# Side-chain swaps in a nanobody against a PepSY domain-containing protein

The target was a PepSY domain-containing protein from Macrococcus.

Target sequence: MNKKWWIGSSIVVAALVAGYLFSRRYRLMNPELLLEDMKKKFNGVESSFIVYTPERYKKFGVETQVYRGGVTTNFDNYKEEFEFIVDAYTGQLIDCVEMTHEN

Starting nanobody, numbered sequentially along the chain: QVQLVESGGGLVQAGDSLRLSCAASGRTSSIYAMAWFRQAPGKEREFVAAIIWSVDARYYADSVRGRFTISKDNAKNTVNLRMNSLKSEDTAIYYCAALRTPPRSFRFLPSEMDYWGQGTQVTVSS

Folding the sequences together gives this model.
Amino acid sequence: MNKKWWIGSSIVVAALVAGYLFSRRYRLMNPELLLEDMKKKFNGVESSFIVYTPERYKKFGVETQVYRGGVTTNFDNYKEEFEFIVDAYTGQLIDCVEMTHEN
Amino acid sequence: QVQLVESGGGLVQAGDSLRLSCAASGRTSSIYAMAWFRQAPGKEREFVAAIIWSVDARYYADSVRGRFTISKDNAKNTVNLRMNSLKSEDTAIYYCAALRTPPRSFRFLPSEMDYWGQGTQVTVSS
Repeated sequence: MNKKWWIGSSIVVAALVAGYLFSRRYRLMNPELLLEDMKKKFNGVESSFIVYTPERYKKFGVETQVYRGGVTTNFDNYKEEFEFIVDAYTGQLIDCVEMTHEN
Repeated sequence: QVQLVESGGGLVQAGDSLRLSCAASGRTSSIYAMAWFRQAPGKEREFVAAIIWSVDARYYADSVRGRFTISKDNAKNTVNLRMNSLKSEDTAIYYCAALRTPPRSFRFLPSEMDYWGQGTQVTVSS
């Protein structure tokens, strides 16, 4: 075996692994998976949406990116609609608001 | 001012895939969203999926999410519905609809749609 080749191969592998680990730290989560997690919090989901393009979100001096989505529910003919935002990096729920309709 | 023409319906077996298309013509710059609805015999027209023109927001009825994919082709002013893992319960006339203004509710009620196509039949045999 050529020692120089083996050392060079190890360095390339380490750099690829380091690059992969670094990119995972700053990689946005899959919005479909986050939507599925959110749906588990509701009963009687009839429909759902998610905006696949993340948007900038800033609150209390902290800036992140978020996905916006929503669900509609129907439980014993009691219909509700919820809109939510989740952190695109961590999947943490930031806000969830019931949508109200006039009349 | 907007005309919608559906295509791609047919007779398929359960488990098969099918792709519906809806071509919009006329004053298409006024469209906010396009949607697919379906109506089975003896049942009311129900929401299937929708897509907003200006953002990548995709809405699905829970009964089809994960099996159906709505998409848009900007070059052809066309909205597509790829239907995978078809079931006999998916048998219906599928209608394309368009909406000029943001709806009050993301349930996409039929009464809120501004334009309708004539429909295309999808039949899923066991």

Nothing was measured in a laboratory: every structure and every effect on binding was a computed prediction.

## Trial 1: F106R and P110E

Both swaps lay in the binder's CDR3 loop. F106 rested against target F49, G70, V71, T72 and E81, while P110 had no lasting contact. Together they had a neutral predicted influence on binding, and the starting design remained the parent sequence.

R106 still lay against target F49, made a backbone hydrogen bond to E81 and gained a salt bridge with E83. E110 stayed clear of the target. The new charge pair may have compensated for the lost aromatic packing.

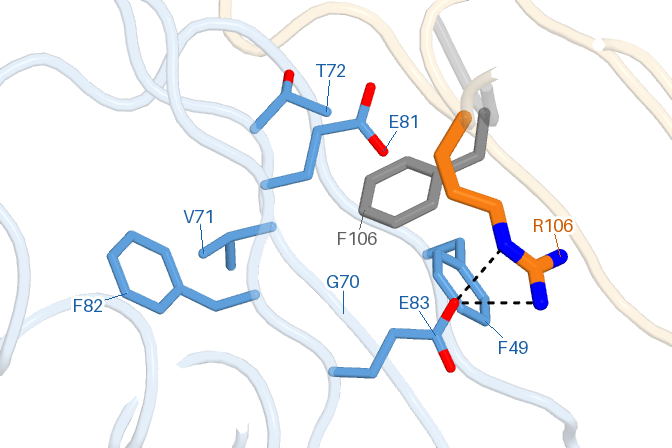
F106R is shown with target F49, T72, E81 and E83, with the old side chain in gray, the new one in orange and target residues in blue. In every panel, a dashed line is a polar contact in that particular model; a bond that most other predictions lack is treated as absent in the text.

## Trial 2: D56T and R58S

In CDR2, binder D56 and R58 both leaned on target Y52, and D56 also shared a backbone hydrogen bond with it. The double swap severely compromised predicted affinity and was discarded.

The variant had no reliable placement on the target. Serine lacks the long arm that arginine laid against the tyrosine, and threonine branches close to the backbone, so either could have unsettled this patch.

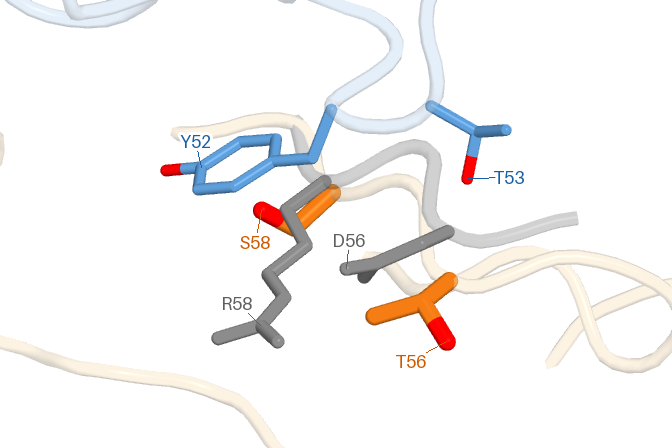
D56T and R58S are shown with target Y52 and T53, the variant laid onto the parent's pose.

## Trial 3: I52V and R100E

These swaps shortened binder I52 in CDR2 and reversed the charge of R100 in CDR3. Neither residue had a persistent contact with the target. The pair amounted to an upgrade in predicted binding, and both entered the parent sequence.

V52 and E100 made no regular contacts either, although binder F106 gained packing against target E83 and lost it against G70. The contacts did not explain the gain. An indirect effect on loop shape was possible, but neither swap could be credited alone.

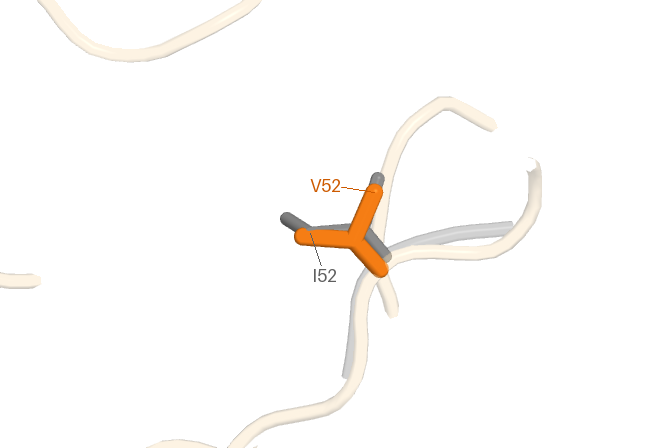
I52V is shown with no target residue close enough to be drawn.

## Trial 4: Y59V and R104Y

Binder Y59 in CDR2 lay against target F49, while R104 in CDR3 only grazed target H101, E102 and N103. Edited in this way, the binder was predicted to bind far less strongly, and the parent sequence was kept.

No dependable complex emerged. Valine offers a phenylalanine much less surface than a tyrosine ring does, which may have mattered, although the swap at 104 could also have contributed.

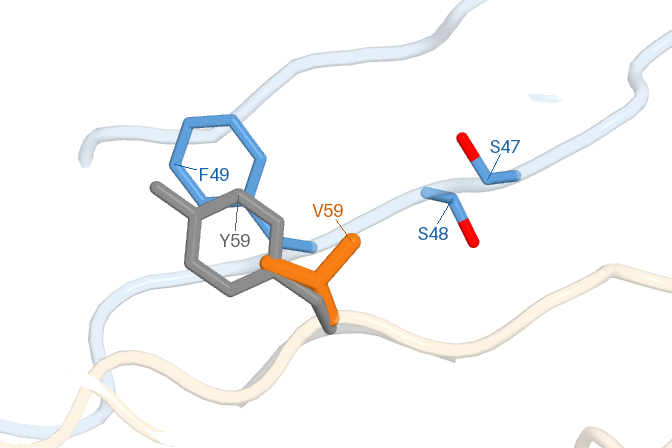
Y59V is shown with target S47, S48 and F49.

## Trial 5: V55L and Y59R

Within CDR2, binder V55 had no settled contact, and Y59 covered target F49. Once both swaps were made, the predicted interaction was badly undermined, and they were dropped.

The binder's position became uncertain. A flexible, charged arginine was plausibly a poor substitute for the ring beside target F49, though V55L was not tested separately.

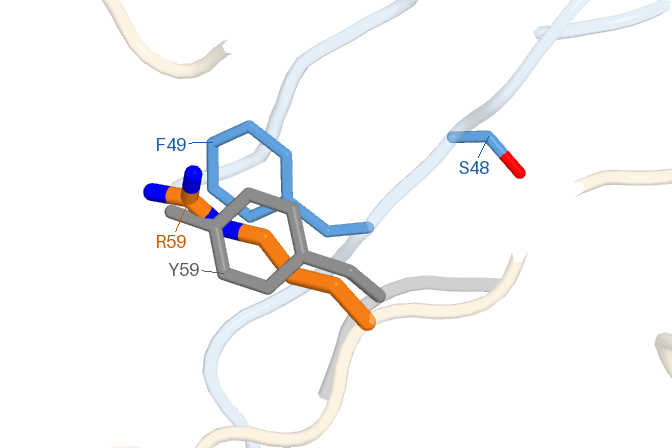
Y59R is shown with target S48 and F49.

## Trial 6: D56W and S105L

Binder D56 paired its backbone with that of target Y52. In CDR3, S105 hydrogen-bonded to target E81 and sat against H101. These swaps strongly disfavored binding in the prediction, and neither was retained.

The variant could not be placed with confidence. Both swaps put bulky hydrophobic groups where small polar ones had been. Leucine cannot supply serine's hydroxyl, and tryptophan may have crowded the backbone pairing.

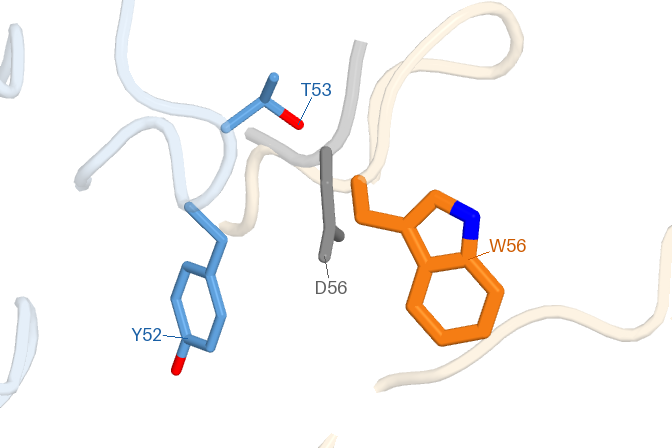
D56W is shown with target Y52 and T53, the variant laid onto the parent's pose.

## Trial 7: A57W and R107W

Binder A57 in CDR2 nestled against target V51. R107 in CDR3 formed salt bridges with target E46 and E81, lay along T72 and K79, and hydrogen-bonded to the backbone of T73 and E80. The two tryptophans sharply compromised predicted affinity, so the parent sequence stood.

No trustworthy binding mode remained. Tryptophan has no charge to offer the two glutamates, and at 57 it may have been too large for a space that alanine had occupied.

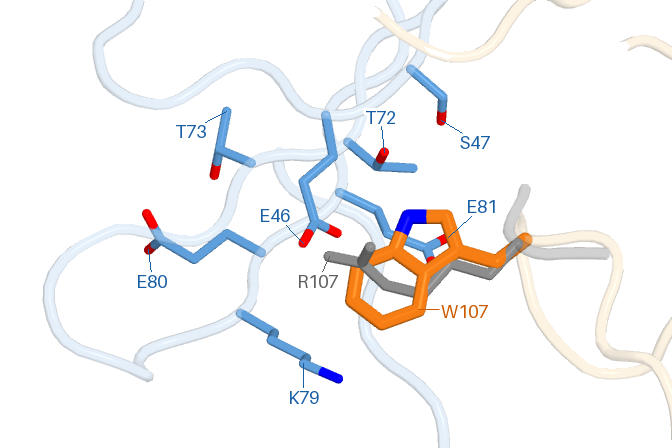
R107W is shown with target E46, T72, T73, K79, E80 and E81, the variant laid onto the parent's pose.

## Trial 8: R58S and R107L

In the parent sequence, binder R58 rested on target Y52 and shared a backbone hydrogen bond with I50, while R107 bridged target E46 and E81. Replacing both arginines was a major downgrade to predicted binding, and the variant was set aside.

Its orientation on the target was unresolved. Leucine could mimic the hydrocarbon stem of R107 but not its charged tip, and serine probably left target Y52 less covered. Either loss might have been enough.

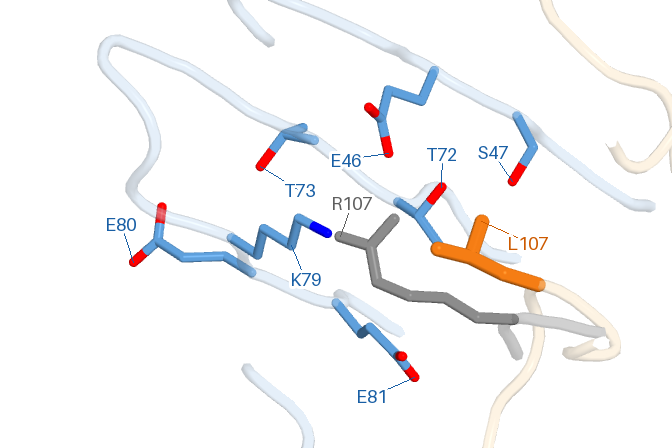
R107L is shown with target E46, T72, K79 and E81, the variant laid onto the parent's pose.

## Trial 9: A57V and R104Y

The methyl group of binder A57 sat beside target V51, and R104 brushed the target's last three residues. With these swaps, the binder was expected to bind much less strongly, and neither was carried forward.

There was no convincing pose to inspect. Even valine may have been too wide at 57. However, R104Y had also appeared in trial 4, so the tyrosine was an equally possible cause.

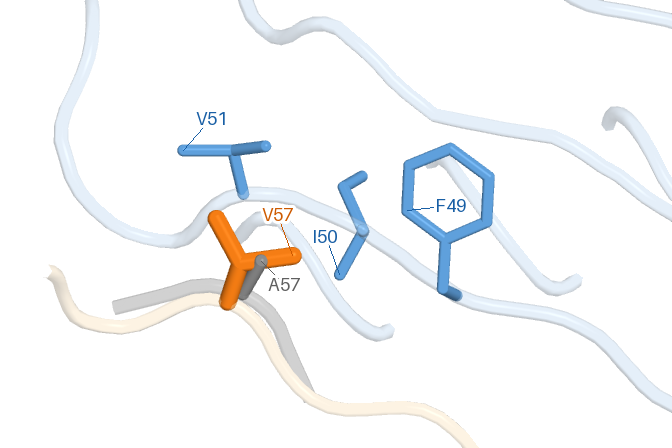
A57V is shown with target F49, I50 and V51, the variant laid onto the parent's pose.

## Trial 10: R104H and R107D

Both swaps fell in CDR3, where binder R104 skimmed the target's C-terminal tail and R107 paired with target E46 and E81. After the changes, the modelled interaction was greatly weakened, and the parent sequence was unchanged.

The complex was no longer well defined. Aspartate at 107 would have faced two carboxylates, presumably turning attraction into repulsion. The histidine's share of the loss was unknown.

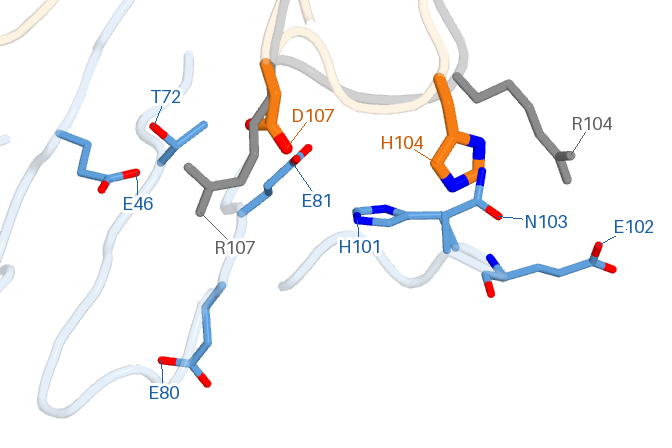
R107D and R104H are shown with target E46, E81, H101 and E102, the variant laid onto the parent's pose.

## Trial 11: V55S and Y59R

This trial put serine in place of binder V55, which had no stable contact, and arginine in place of Y59, the partner of target F49. The combination heavily disfavored predicted binding and was not adopted.

Again the binder found no clear seat. Y59R had now given the same result with either leucine or serine at 55, which pointed to the loss of tyrosine as the likelier cause without isolating it.

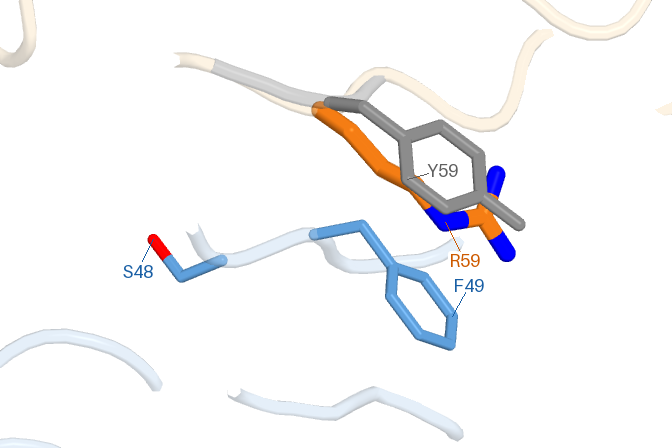
Y59R is shown with target S48 and F49.

## Trial 12: A57P and R107L

Binder A57 touched target V51 and lay between two residues that hydrogen-bonded to the target's backbone. R107 held the salt bridges to target E46 and E81. The double swap cut predicted affinity drastically and was abandoned.

No reliable arrangement was found. Proline restricts the backbone and could have distorted the CDR2 pairing, while leucine again removed the charge at 107.

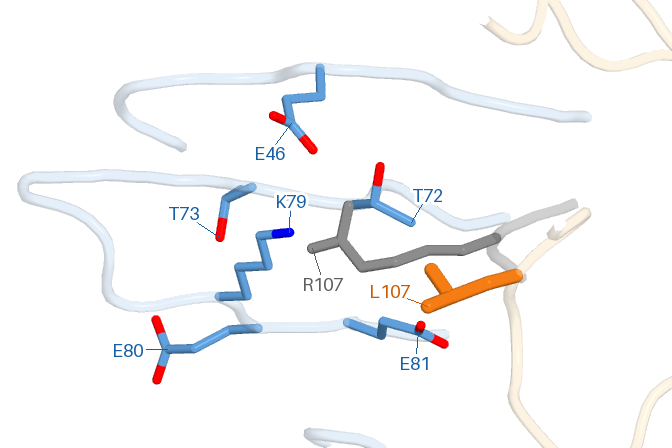
R107L is shown with target E46, T72, K79 and E81, the variant laid onto the parent's pose.

## Trial 13: R58S and R107T

Small hydroxyl-bearing residues replaced binder R58, which lay on target Y52, and R107, which reached target E46 and E81. This counted as a steep downgrade in predicted binding, leaving the parent sequence in place.

The docking was too uncertain to read. Threonine is polar, but probably too short to span the network that R107 had made, and it is uncharged. As in trial 8, R58S clouded the attribution.

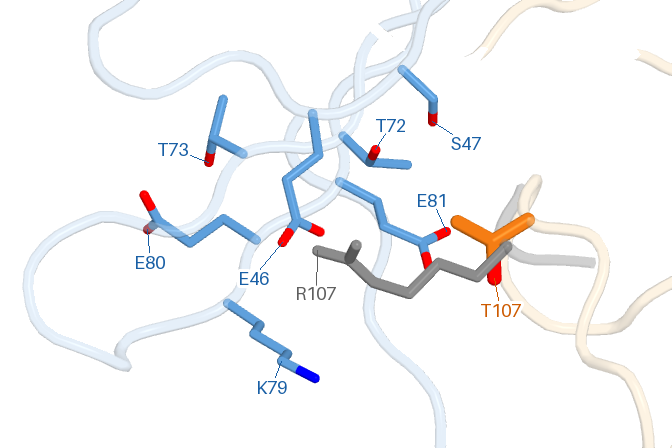
R107T is shown with target E46, T72, T73, E80 and E81, the variant laid onto the parent's pose.

## Trial 14: E100R and F106G

E100R restored the binder's original arginine at a position with no lasting target contact. F106G removed a ring that lay against target F49, E81, E83 and M99, at a residue that also made a backbone hydrogen bond to E81. The resulting binder was predicted to bind far more weakly, and both swaps were rejected.

It had no well-supported pose. Because the starting design had docked with R100, glycine was the likelier culprit. Arginine at 106 had kept contact with target F49 in trial 1, whereas glycine would leave a gap and loosen the loop.

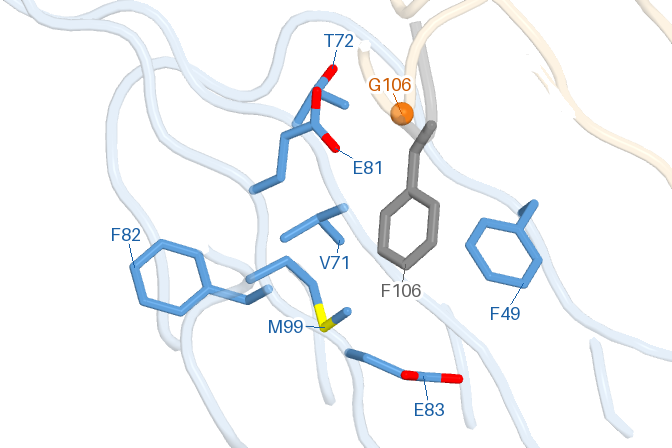
F106G is shown with target F49, E81, E83 and M99, the variant laid onto the parent's pose.

## Trial 15: W53P and V55I

Binder W53 and V55 both lay in CDR2, and neither touched the target consistently. Once they were swapped, the predicted interaction was strengthened, and both changes joined the parent sequence.

I55 now packed against target V51 and made a backbone hydrogen bond to T53, while P53 stayed off the target. Binder R107 lost its hydrogen bond to the backbone of target E80. Isoleucine's extra carbon may have extended the hydrophobic contact, and proline may have helped to set the loop's shape, but their effects were not separated.

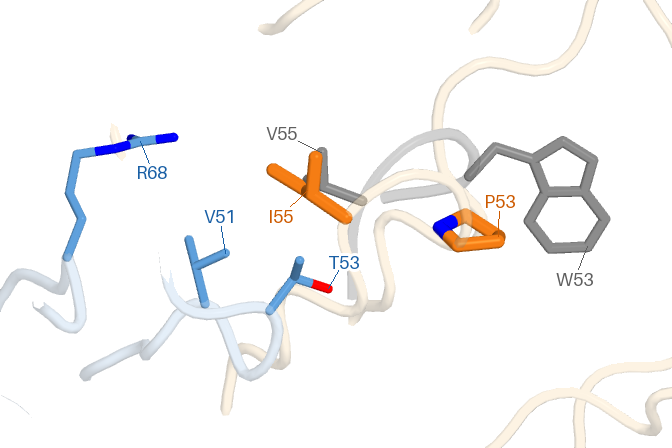
V55I and W53P are shown with target V51, T53 and R68.

## Trial 16: I55L and D56E

Binder I55 contacted target V51 and T53, and D56 lay against target Y52, backbone to backbone. Although chemically conservative, these CDR2 swaps strongly disfavored predicted binding, and the parent sequence was retained.

L55 only grazed target V51, and E56 hydrogen-bonded to T53 instead of pairing with Y52. Binder A57 lost target V51, and R58 lost both I50 and Y52. Elsewhere, binder F106 gained packing on target V71 and T72, and R107 recovered its bond to E80. The altered branching at 55 or the added length at 56 apparently peeled this part of CDR2 away, and the CDR3 gains did not make up for it.

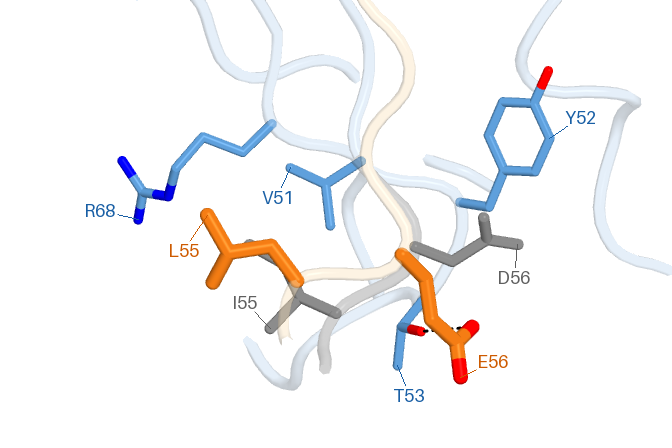
D56E and I55L are shown with target V51, Y52, T53 and R68.

## Trial 17: Y59L and R104K

Binder Y59 lay on target F49, and R104 now made a backbone hydrogen bond to target H101. The two swaps compromised predicted affinity, plainly though not severely, and were not kept.

L59 still packed against target F49, but K104 scarcely reached H101, and binder F106 lost target M99. Binder R107 regained its bond to target E80 and no longer sat close to the like charge of K79. Leucine seemed a partial substitute for the ring, better than valine or arginine, although the parent sequence and the accompanying swaps differed. The looser hold on the target's tail may also have contributed to the loss.

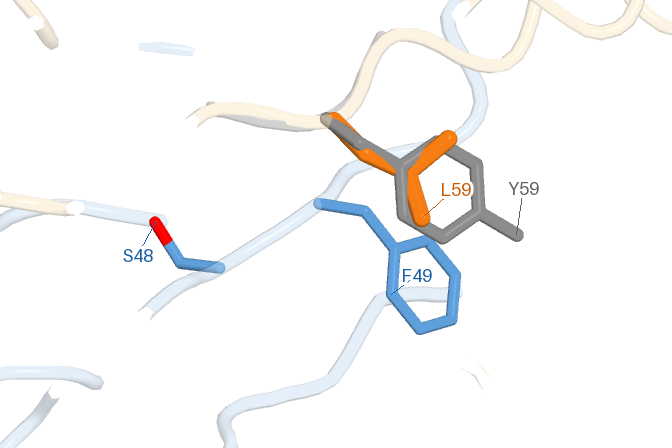
Y59L is shown with target S48 and F49.

## The resulting design and what the target favored

The best design came from trial 15 and carried I52V, W53P, V55I and R100E. Its predicted binding was far better than that of the starting nanobody, and its interface was modelled with confidence.

Final sequence: QVQLVESGGGLVQAGDSLRLSCAASGRTSSIYAMAWFRQAPGKEREFVAAIVPSIDARYYADSVRGRFTISKDNAKNTVNLRMNSLKSEDTAIYYCAALETPPRSFRFLPSEMDYWGQGTQVTVSS

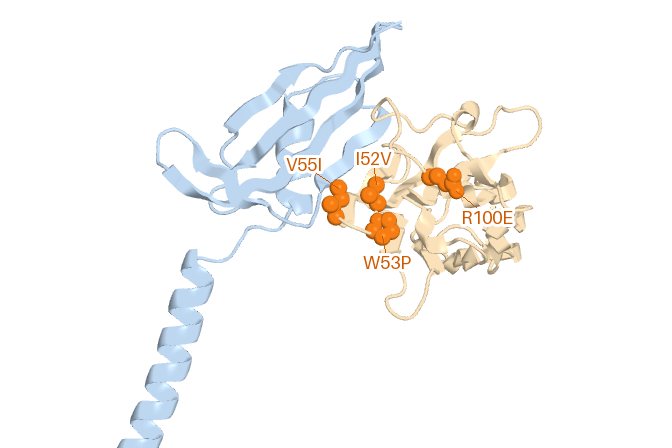
The whole final complex is shown with the target in pale blue, the binder in pale orange and the side chains that differ from the start as orange spheres.

The predictions favored a binder that ran alongside the target's E46 to T53 segment, with backbone hydrogen bonds from binder D56, R58, Y60 and D62 to target Y52, I50, S48 and E46, respectively. Along this edge, the preferred side chains were isoleucine at 55 and a small alanine at 57 against target V51, aspartate at 56 and a long arginine at 58 against Y52, and tyrosine at 59 against F49. In the framework, binder D62 and R65 formed salt bridges with target K39 and E32, though neither was varied.

In CDR3, the predictions favored arginine at 107 to engage target E46 and E81, serine at 105 to hydrogen-bond to E81, and arginine at 104 beside H101. Position 106 appeared to need a large side chain against target F49, either phenylalanine or an arginine that could also reach E83.

The changes to avoid were loss of the charge at 107, glycine at 106, bulk or proline at 57, and replacement of D56, R58 or Y59. Since swaps always came in pairs, these preferences remained inferences. Both predicted gains came from positions that had no lasting target contact, which favored keeping the established contacts and adjusting the loop residues around them.